Shaping a nanobody to a helical site on a HEPN domain protein

The helices at this site posed a mixed chemical problem. Glutamates and lysines, which are costly to strip of water, lay beside tyrosines, phenylalanines and small residues that offered nonpolar surface. A binder had to cover that surface while leaving the charges either paired or wet. The target was a Cthe-2314-like HEPN domain-containing protein from Flavobacteriales, possibly just one domain of it, and the binder was a 126-residue nanobody.

Target sequence: MKETKWKFKGHNMNFLDVNTADFPESKELLEIIDESKKKELKQIFEDGLTINYEHYKKYLFESNFFMFKDLEDNIKESVHCLIIGSFIASITNTNLILERAIKLALIQYEAGGLSNFDDEKIIEKYIKADEVYSGKSLDKNIQKCIKYNILNSEESQELKEYKLKFRDGFSHFTPKNILKGESKMISIPLDSQNSKMERHLKMPTYQAKEVKMFARQNAEAHLKYVLGIINHLQYKVLEKFKQA

Starting nanobody: QVQLQESGGGLVQAGGSLRLSCAASGSIFGIYSMGWYRQAPGKEREFVAGIRLSGKTDYADSVKGRFTISRDNAKNTVYLQMNSLKPEDTAVYYCAVSPRPGFTTDLRDRSLVDYWGQGTQVTVSS

A model of the two together, with the target as the first chain:
């Protein structure tokens, strides 16, 4: 009985937790832990609604997806992540949205960009184009956008530079970069009361906090950039069909 | 959250020069359009100059030829070199930035400015 000092079902979220509590293992302990987890989640949502919602709600009420309507729900997920402070998740989902937007621009361009849902030949074009571009890397699809003049030289150069800068900055979000141990650790003399703090600051847990801070600072800007790309791509594809 | 800090304002005689700086701190990863606005007392805030990540620049007609905007992408800092200053250049100068794509974001449109600095006073005496 006393030898099993561990967290119930939540231990999968913290495998390295060797917390040794004298509280006996029982259904009572498991229910206490469960209730504590619910309270933590409830607090996250309350803080999100009372602090962050007023700032981010603008992204929930404006829709400019006249051609890429399927992206609206995906954007809402990224915004919900901003509201509850899940900034790494917001950035990751927004990266997927960027990839999808590039694919949708190519699909719409090749399929004639039209909403004639009764024409089986147009529907077949959409299906074929989707199969082609769903298997391609982001880089290959950007190159195709350049070839089709969906992106011009200046636009393509900026997007390429954004991609490079984002990957460099996003490396601070990936577990591999966190686990490499490089951080903004404070140098503290080992002969002081702060030597324990210095070792704590080098731990992977502290480096994860540095990555979270970077994500907090950049997640909204990244969303704004991608929304701008979506809007631009929709109009570039629409422009093709207006000239037809 | 993008934080902007302007510096370089002050008092200068007509015909003189000043160099404004605006450093973006914390998060500058997605700042692709940077620029300057100004607001004289009793007037609306007006566009002065803008610069894109590519280095492409744009100027208000009233400052063209006298002001030069530039940026240091490594420091994420935008500069405004103001030469041949006139009393009518007297205003609070505001840094203006947007994380939106530079090629879709003409900072002449005030509604596309996403972040403003706190402002720095420039006073040109005659």
């Amino acid at each position: 009985m006393k030898e099993t000092k561990w967290k119930f079902k939540g231990h999968n979220m913290n495998f390295l937790d060797v917390n040794t509590a004298d509280f006996p293992e029982s259904k009572e302990l498991l229910e206490i832990i469960d209730e504590s987890k619910k309270k933590e989640l409830k607090q996250i949502f309350e803080d999100g609604l009372t602090i962050n919602y007023e700032h981010y709600k603008k992204y929930l009420f404006e829709s400019n997806f006249f051609m890429f309507k399927d992206l609206e729900d995906n954007i809402k997920e990224s915004v919900h992540c901003l509201i509850i402070g899940s900034f790494i998740a917001s950035i990751t989902n927004t990266n997927l949205i960027l990839e999808r937007a590039i694919k949708l621009a190519l699909i719409q361009y090749e399929a004639g960009g039209l909403s004639n849902f009764d024409d089986e030949k147009i529907i077949e074009k959409y299906i074929k184009a989707d199969e082609v571009y769903s298997g391609k890397s982001l880089d290959k699809n950007i190159q195709k956008c350049i070839k089709y003049n969906i992106l011009n030289s200046e636009e393509s150069q900026e997007l390429k530079e954004y991609k490079l800068k984002f990957r460099d900055g996003f490396s601070h979000f990936t577990p591999k970069n966190i686990l490499k141990g490089e951080s903004k650790m404070i140098s503290i003399p080992l002969d002081s009361q702060n030597s324990k703090m210095e070792r704590h600051l080098k731990m992977p847990t502290y480096q994860a906090k540095e990555v979270k801070m970077f994500a907090r600072q950049n997640a909204e800007a990244h969303l704004k950039y991608v929304l701008g790309i979506i809007n631009h791509l929709q109009y570039k594809v629409l422009e093709k069909f207006k000239q037809a | 959250q993008v934080q902007l800090q302007e510096s370089g304002g002050g008092l200068v005689q007509a015909g003189g020069s000043l160099r404004l700086s605006c450093a973006a701190s914390g998060s500058i990863f997605g700042i692709y359009s940077m620029g300057w606005y100004r607001q004289a007392p009793g007037k609306e805030r007006e566009f002065v100059a803008g610069i894109r990540l590519s280095g492409k620049t744009d100027y208000a007609d009233s400052v063209k030829g006298r002001f030069t905007i530039s940026r240091d992408n490594a420091k994420n800092t935008v500069y405004l070199q103001m030469n041949s200053l006139k009393p009518e250049d007297t205003a609070v100068y505001y840094c203006a930035v947007s994380p939106r794509p530079g090629f879709t974001t003409d900072l002449r449109d005030r509604s596309l400015v996403d972040y403003w600095g706190q402002g720095t006073q420039v006073t040109v005496s005659s």

Structures and outcomes alike were computed, not measured, with each mutation judged by how a prediction model scored the interface. Residues are numbered sequentially along each chain, not by an antibody scheme. Each design was made from the best one so far, called the parent, and compared with it. Mutations always refer to the nanobody, which at the start met the target mainly through its CDR1 and CDR3 loops.

1. Y32S, in CDR1, was predicted to be deleterious. The parent's tyrosine lay against target Y162 and Y225, and with serine the model could not place the nanobody with confidence. A small hydroxyl side chain probably could not replace the broad ring between these aromatic neighbours. The starting design remained the parent.

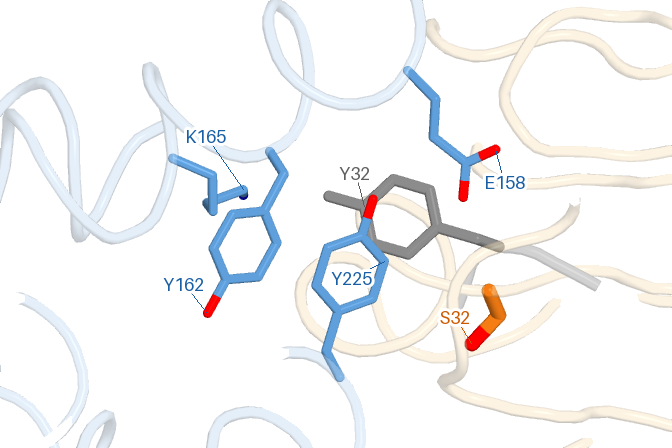
Y32S near target E158, Y162, K165 and Y225, with the old side chain in gray, the new one in orange and target residues in blue. These views use one predicted model apiece and draw its polar contacts as dashes; some don't hold up in repeat predictions, and the text doesn't count them.

2. With I28N, also in CDR1, predicted affinity fell sharply. The isoleucine had only grazed target N218, yet the asparagine variant had no reliable binding pose. So light a contact did not explain the loss, though a nonpolar side chain here may have helped hold the loop in shape. The mutation was dropped.

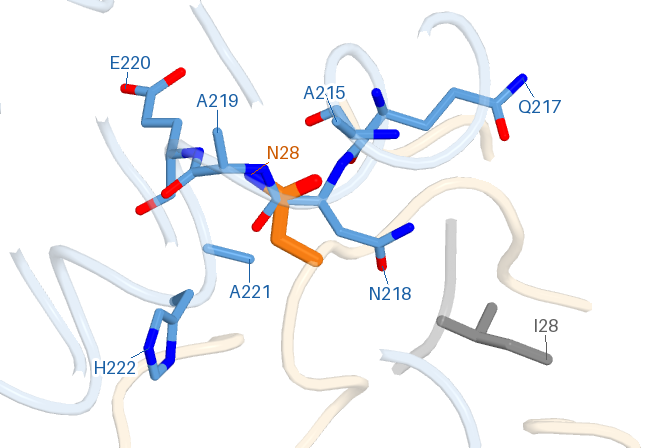
I28N laid onto the parent's pose, near target N218 and its neighbours A215, Q217 and A219 through H222.

3. P99S, in CDR3, was inferior by the score. The proline had rested on target A221 and K224, while serine left the docking uncertain. Proline supplies a compact nonpolar ring and restricts the backbone, and losing either property could have mattered. The parent kept P99.

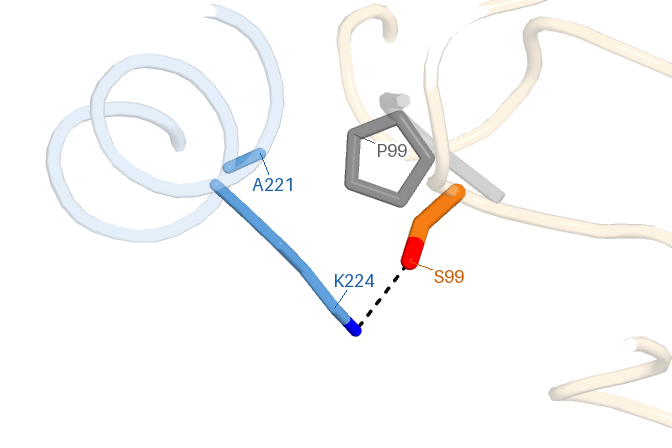
P99S beside target A221 and K224.

4. G26N and Y32K in CDR1, with Y115K in CDR3, were predicted to be strongly deleterious. In the parent, G26 brushed target Q217, Y115 brushed target E220 and K224, and Y32 packed against target Y162 and Y225. No confident complex emerged from the variant. Losing the ring at 32 was a plausible cause, given design 1, but the mutations could not be separated, and all were discarded.

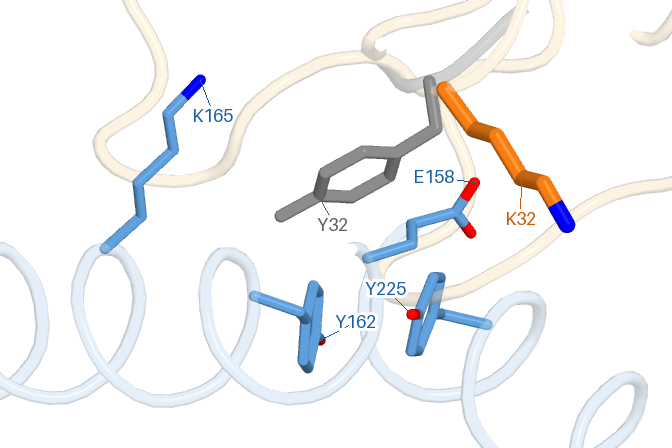
Y32K laid onto the parent's pose, with target E158, Y162, K165 and Y225.

5. P101A, in CDR3, lowered predicted affinity greatly. The proline had sat against target Y225, G228 and I229, and the alanine variant could not be docked reliably. A glycine in a helix leaves a shallow hollow that a proline ring can cover. Alanine probably filled it less well and loosened the loop too, so the parent stood.

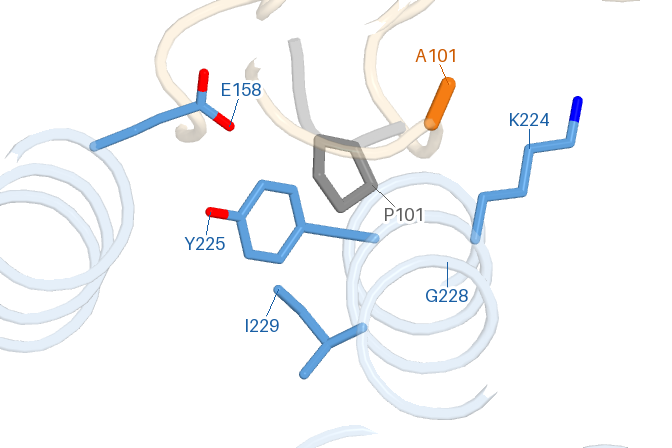
P101A laid onto the parent's pose, among target E158, K224, Y225, G228 and I229.

6. The combination of G26H in CDR1, S54K in CDR2 and P101R in CDR3 was far inferior by the score. G26 and S54 had made only glancing contact, with target Q217 and E154 respectively, whereas P101 had covered the patch around target G228. The model found no dependable pose. A long, charged arginine seemed a poor match for that shallow patch, although the other mutations may have contributed. None was kept.

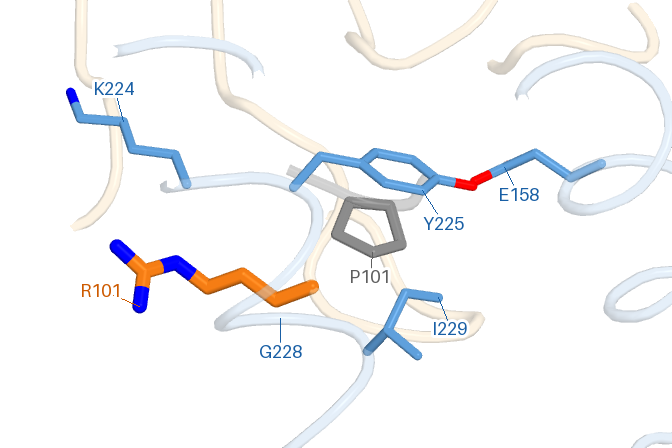
P101R laid onto the parent's pose, with target E158, K224, Y225, G228 and I229.

7. Predicted affinity fell steeply with L53E in CDR2 plus P99Q and G102Y in CDR3. L53 had no stable contact in this parent, but P99 lay on target A221 and K224, and the backbone of G102 hydrogen-bonded to target E158. The variant's placement was uncertain. It lost a proline, put a bulky ring where the backbone came close to the target, and added an acid to a binder facing several glutamates. Any of these could have hurt, and the set was rejected.

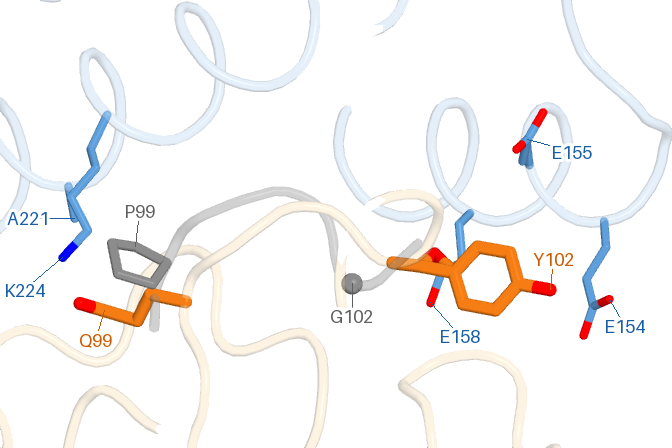
G102Y and P99Q with target E154, E155, E158, A221 and K224.

8. F29S, in CDR1, was predicted to be highly deleterious. The phenylalanine had packed against target K165, F166 and N218, spanning two helical segments, and serine yielded no trustworthy pose. The ring probably buried nonpolar surface, including the hydrocarbon stem of the lysine, that serine was too short and polar to cover. F29 stayed.

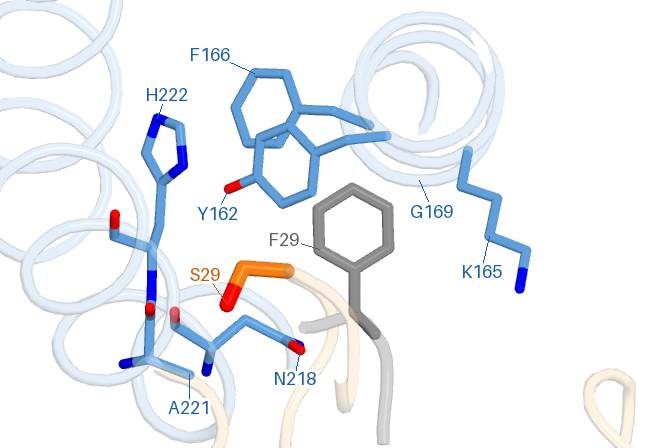
F29S laid onto the parent's pose, surrounded by target Y162, K165, F166, G169, N218, A221 and H222.

9. S27L, in CDR1, was inferior to the parent by the score. Serine had lightly touched target Q217 and N218, while leucine made no lasting contact and the nanobody shifted. Binder I28, L53 and K56 gained packing on target F214, E161 and E154, respectively. However, binder P99 lost target K224, and binder P101 lost target Y225 and G228. The new contacts apparently did not make up for unseating the CDR3 prolines, and the starting design was still the parent.

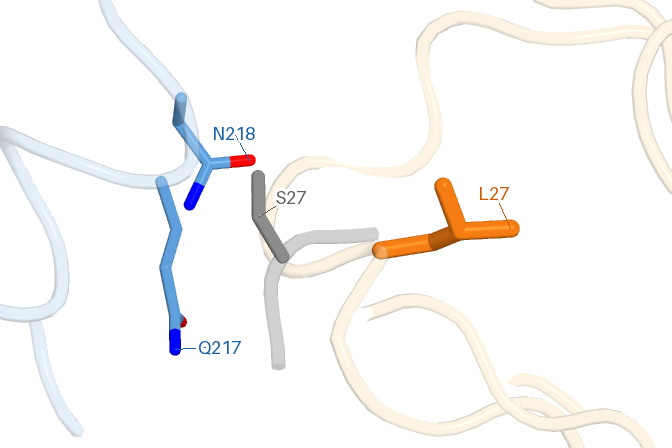
S27L next to target Q217 and N218.

10. With G26R, S27G and S33T, all in CDR1, predicted affinity rose. Arginine packed against target Q217, which glycine had only skimmed. G27 kept the serine's light touch on target Q217 and N218 and also grazed F214, while position 33 had no steady contact before or after. Elsewhere, binder I28 gained target F166, Y32 gained target A221 and L53 gained target E161, although binder F29 lost target K165. Arginine's reach and glycine's flexibility may have helped the loop settle, but no mutation could be credited alone. All three were carried into the new parent.

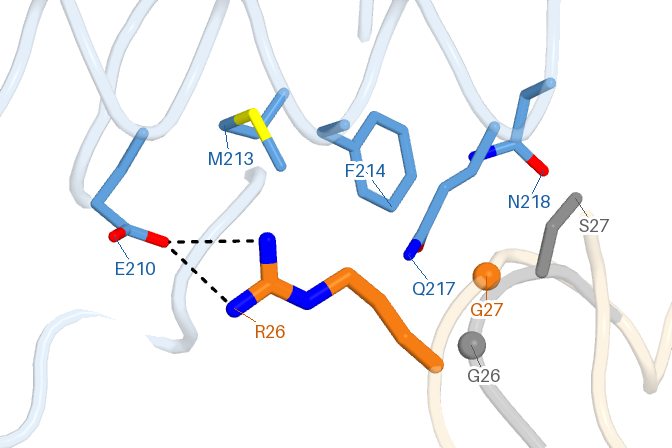
S27G and G26R with target E210, M213, F214, Q217 and N218.

11. R52Y and K56R in CDR2, with D114W in CDR3, were predicted to be strongly deleterious. In the parent, R52 formed a salt bridge with target E154, K56 lightly touched the same glutamate, and D114 both packed and paired with target K224. The variant could not be positioned confidently. Swapping charged partners for neutral rings at both edges of the site was a likely cause, though the individual effects were unknown. Design 10 remained the parent.

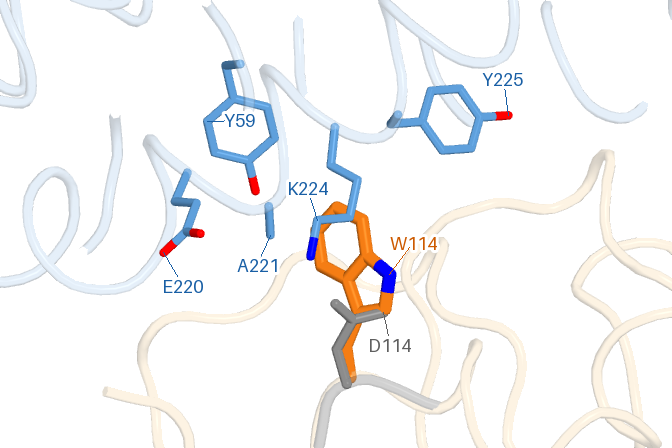
D114W laid onto the parent's pose, near target Y59, E220, A221, K224 and Y225.

12. R100F, in CDR3, brought a large fall in predicted affinity. The arginine had packed against target K224 despite their like charges, and phenylalanine gave no convincing pose. Removing an apparent repulsion was therefore not enough. Arginine's flexible stem may have provided packing, or supported the loop, in a way that a rigid ring could not. R100 was retained.

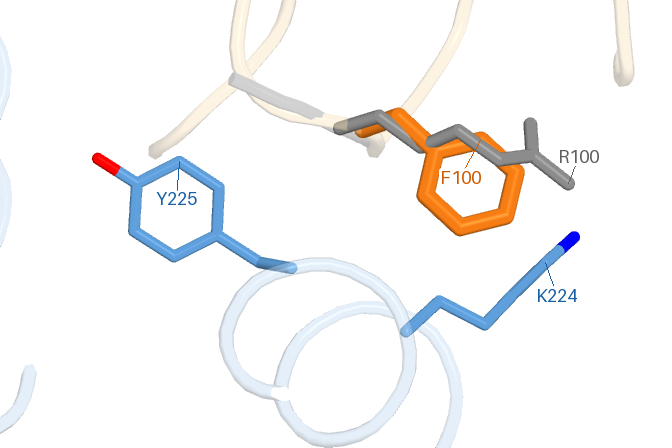
R100F beside target K224 and Y225.

13. T105V, in CDR3, was superior by the score. Neither threonine nor valine made steady contact with the target, so the contacts did not account for the gain. Valine has nearly the same shape, with a methyl in place of the hydroxyl, and it may have improved packing within the nanobody. This design became the parent.

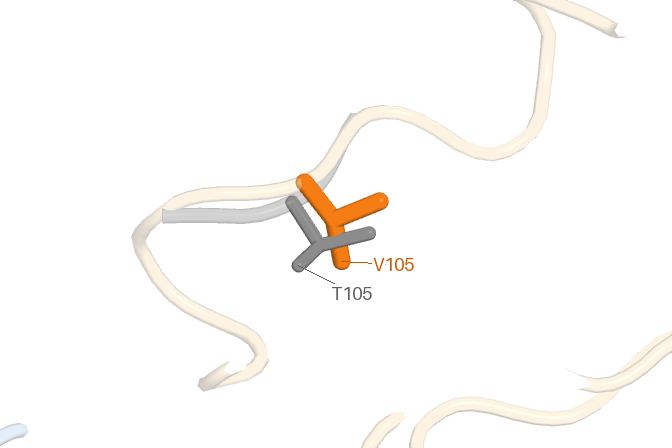
T105V, with no target residue close enough to be drawn.

14. F103L, in CDR3, was predicted to be very deleterious. The phenylalanine had lain against target E155, E158, I229 and H232, and with leucine the binding mode became uncertain. Since both residues are hydrophobic, the size and flat face of the ring probably mattered for spanning the two helices. The parent was unchanged.

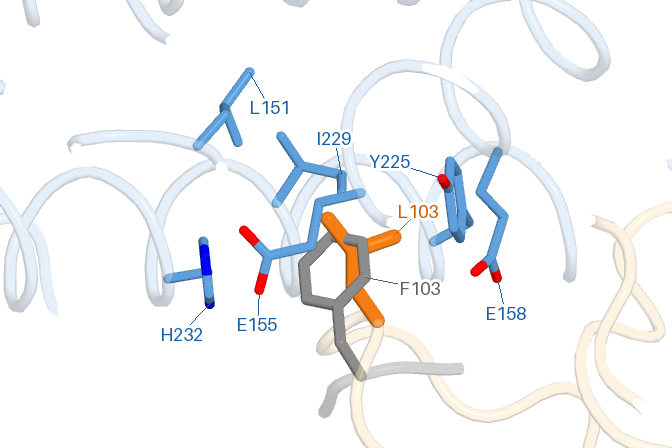
F103L among target L151, E155, E158, Y225, I229 and H232.

15. R100Y, in CDR3, was far inferior by the score. Tyrosine preserved the packing on target K224 without the like charge, and binder R52 gained a salt bridge to target E154. But binder I28 lost target F166 and F214, and P99 lost its backbone hydrogen bond to target Y225. Together with design 12, this suggested that a ring at 100 disturbed how the loops sat on the target. The mutation was not kept.

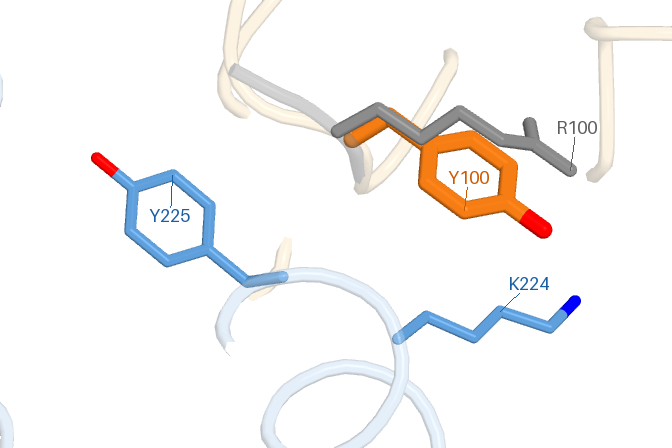
R100Y beside target K224 and Y225.

16. Predicted affinity fell with I31W in CDR1 plus R52K and L53F in CDR2. Tryptophan packed on target Y162 and K165, just as isoleucine had, and lysine lost the arginine's faint contact with target E154. Leucine had packed on target E158, E161 and Y162, whereas phenylalanine only brushed E161 and K165. Binder Y32 and P99 also lost their hydrogen bonds to target Y162 and Y225, and binder R100 came away from target K224. The larger rings may have held the surfaces apart, though no mutation was isolated. The set was discarded.

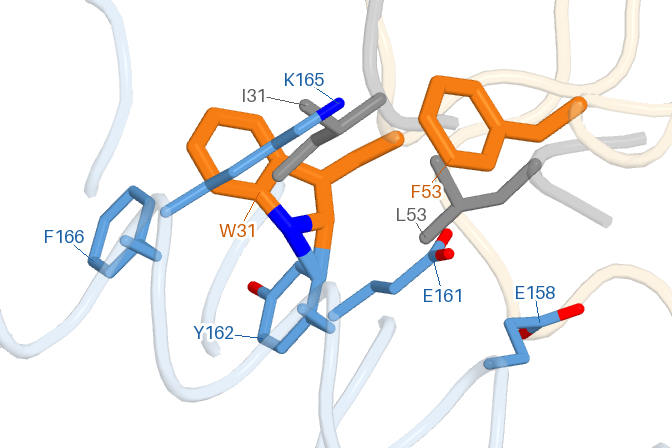
I31W and L53F with target E158, E161, Y162, K165 and F166.

The best design overall was design 13, carrying G26R, S27G, S33T and T105V. It was far superior to the start by the score, although its predicted interface was only moderately confident.

Final nanobody: QVQLQESGGGLVQAGGSLRLSCAASRGIFGIYTMGWYRQAPGKEREFVAGIRLSGKTDYADSVKGRFTISRDNAKNTVYLQMNSLKPEDTAVYYCAVSPRPGFTVDLRDRSLVDYWGQGTQVTVSS

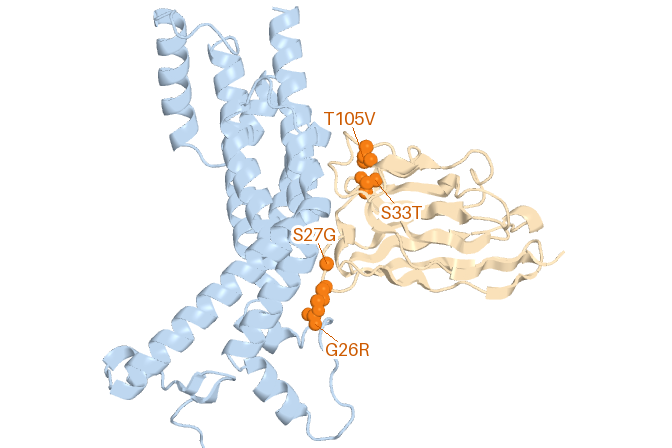
The whole final complex, with the target in pale blue, the nanobody in pale orange and side chains that differ from the start as orange spheres.

The predictions favored a closely fitted nonpolar core. In CDR3, that meant prolines at 99 and 101 against the target helix running from A221 to I229, and phenylalanine at 103 reaching from target E155 and E158 to I229 and H232. Between them, G102 hydrogen-bonded through its backbone to target E158. In CDR1, it meant isoleucine at 28, on target F166 and F214 in the final model, phenylalanine at 29 on target A221, and tyrosine at 32 against target Y162 and Y225.

Around that core, the favored design paired charges: binder R26 with target E210, binder K56 with target E154, and binder D114 with target K224. It also had aliphatic residues at 31 and 53 against target Y162, and glycine at 27. These choices were tested only in combinations and were less certain, while valine at 105 was favored by itself without a steady target contact. The predictions argued against smaller or more polar replacements in the core, leucine at 27, and aromatic rings in place of R100, even though that arginine sat beside a target lysine.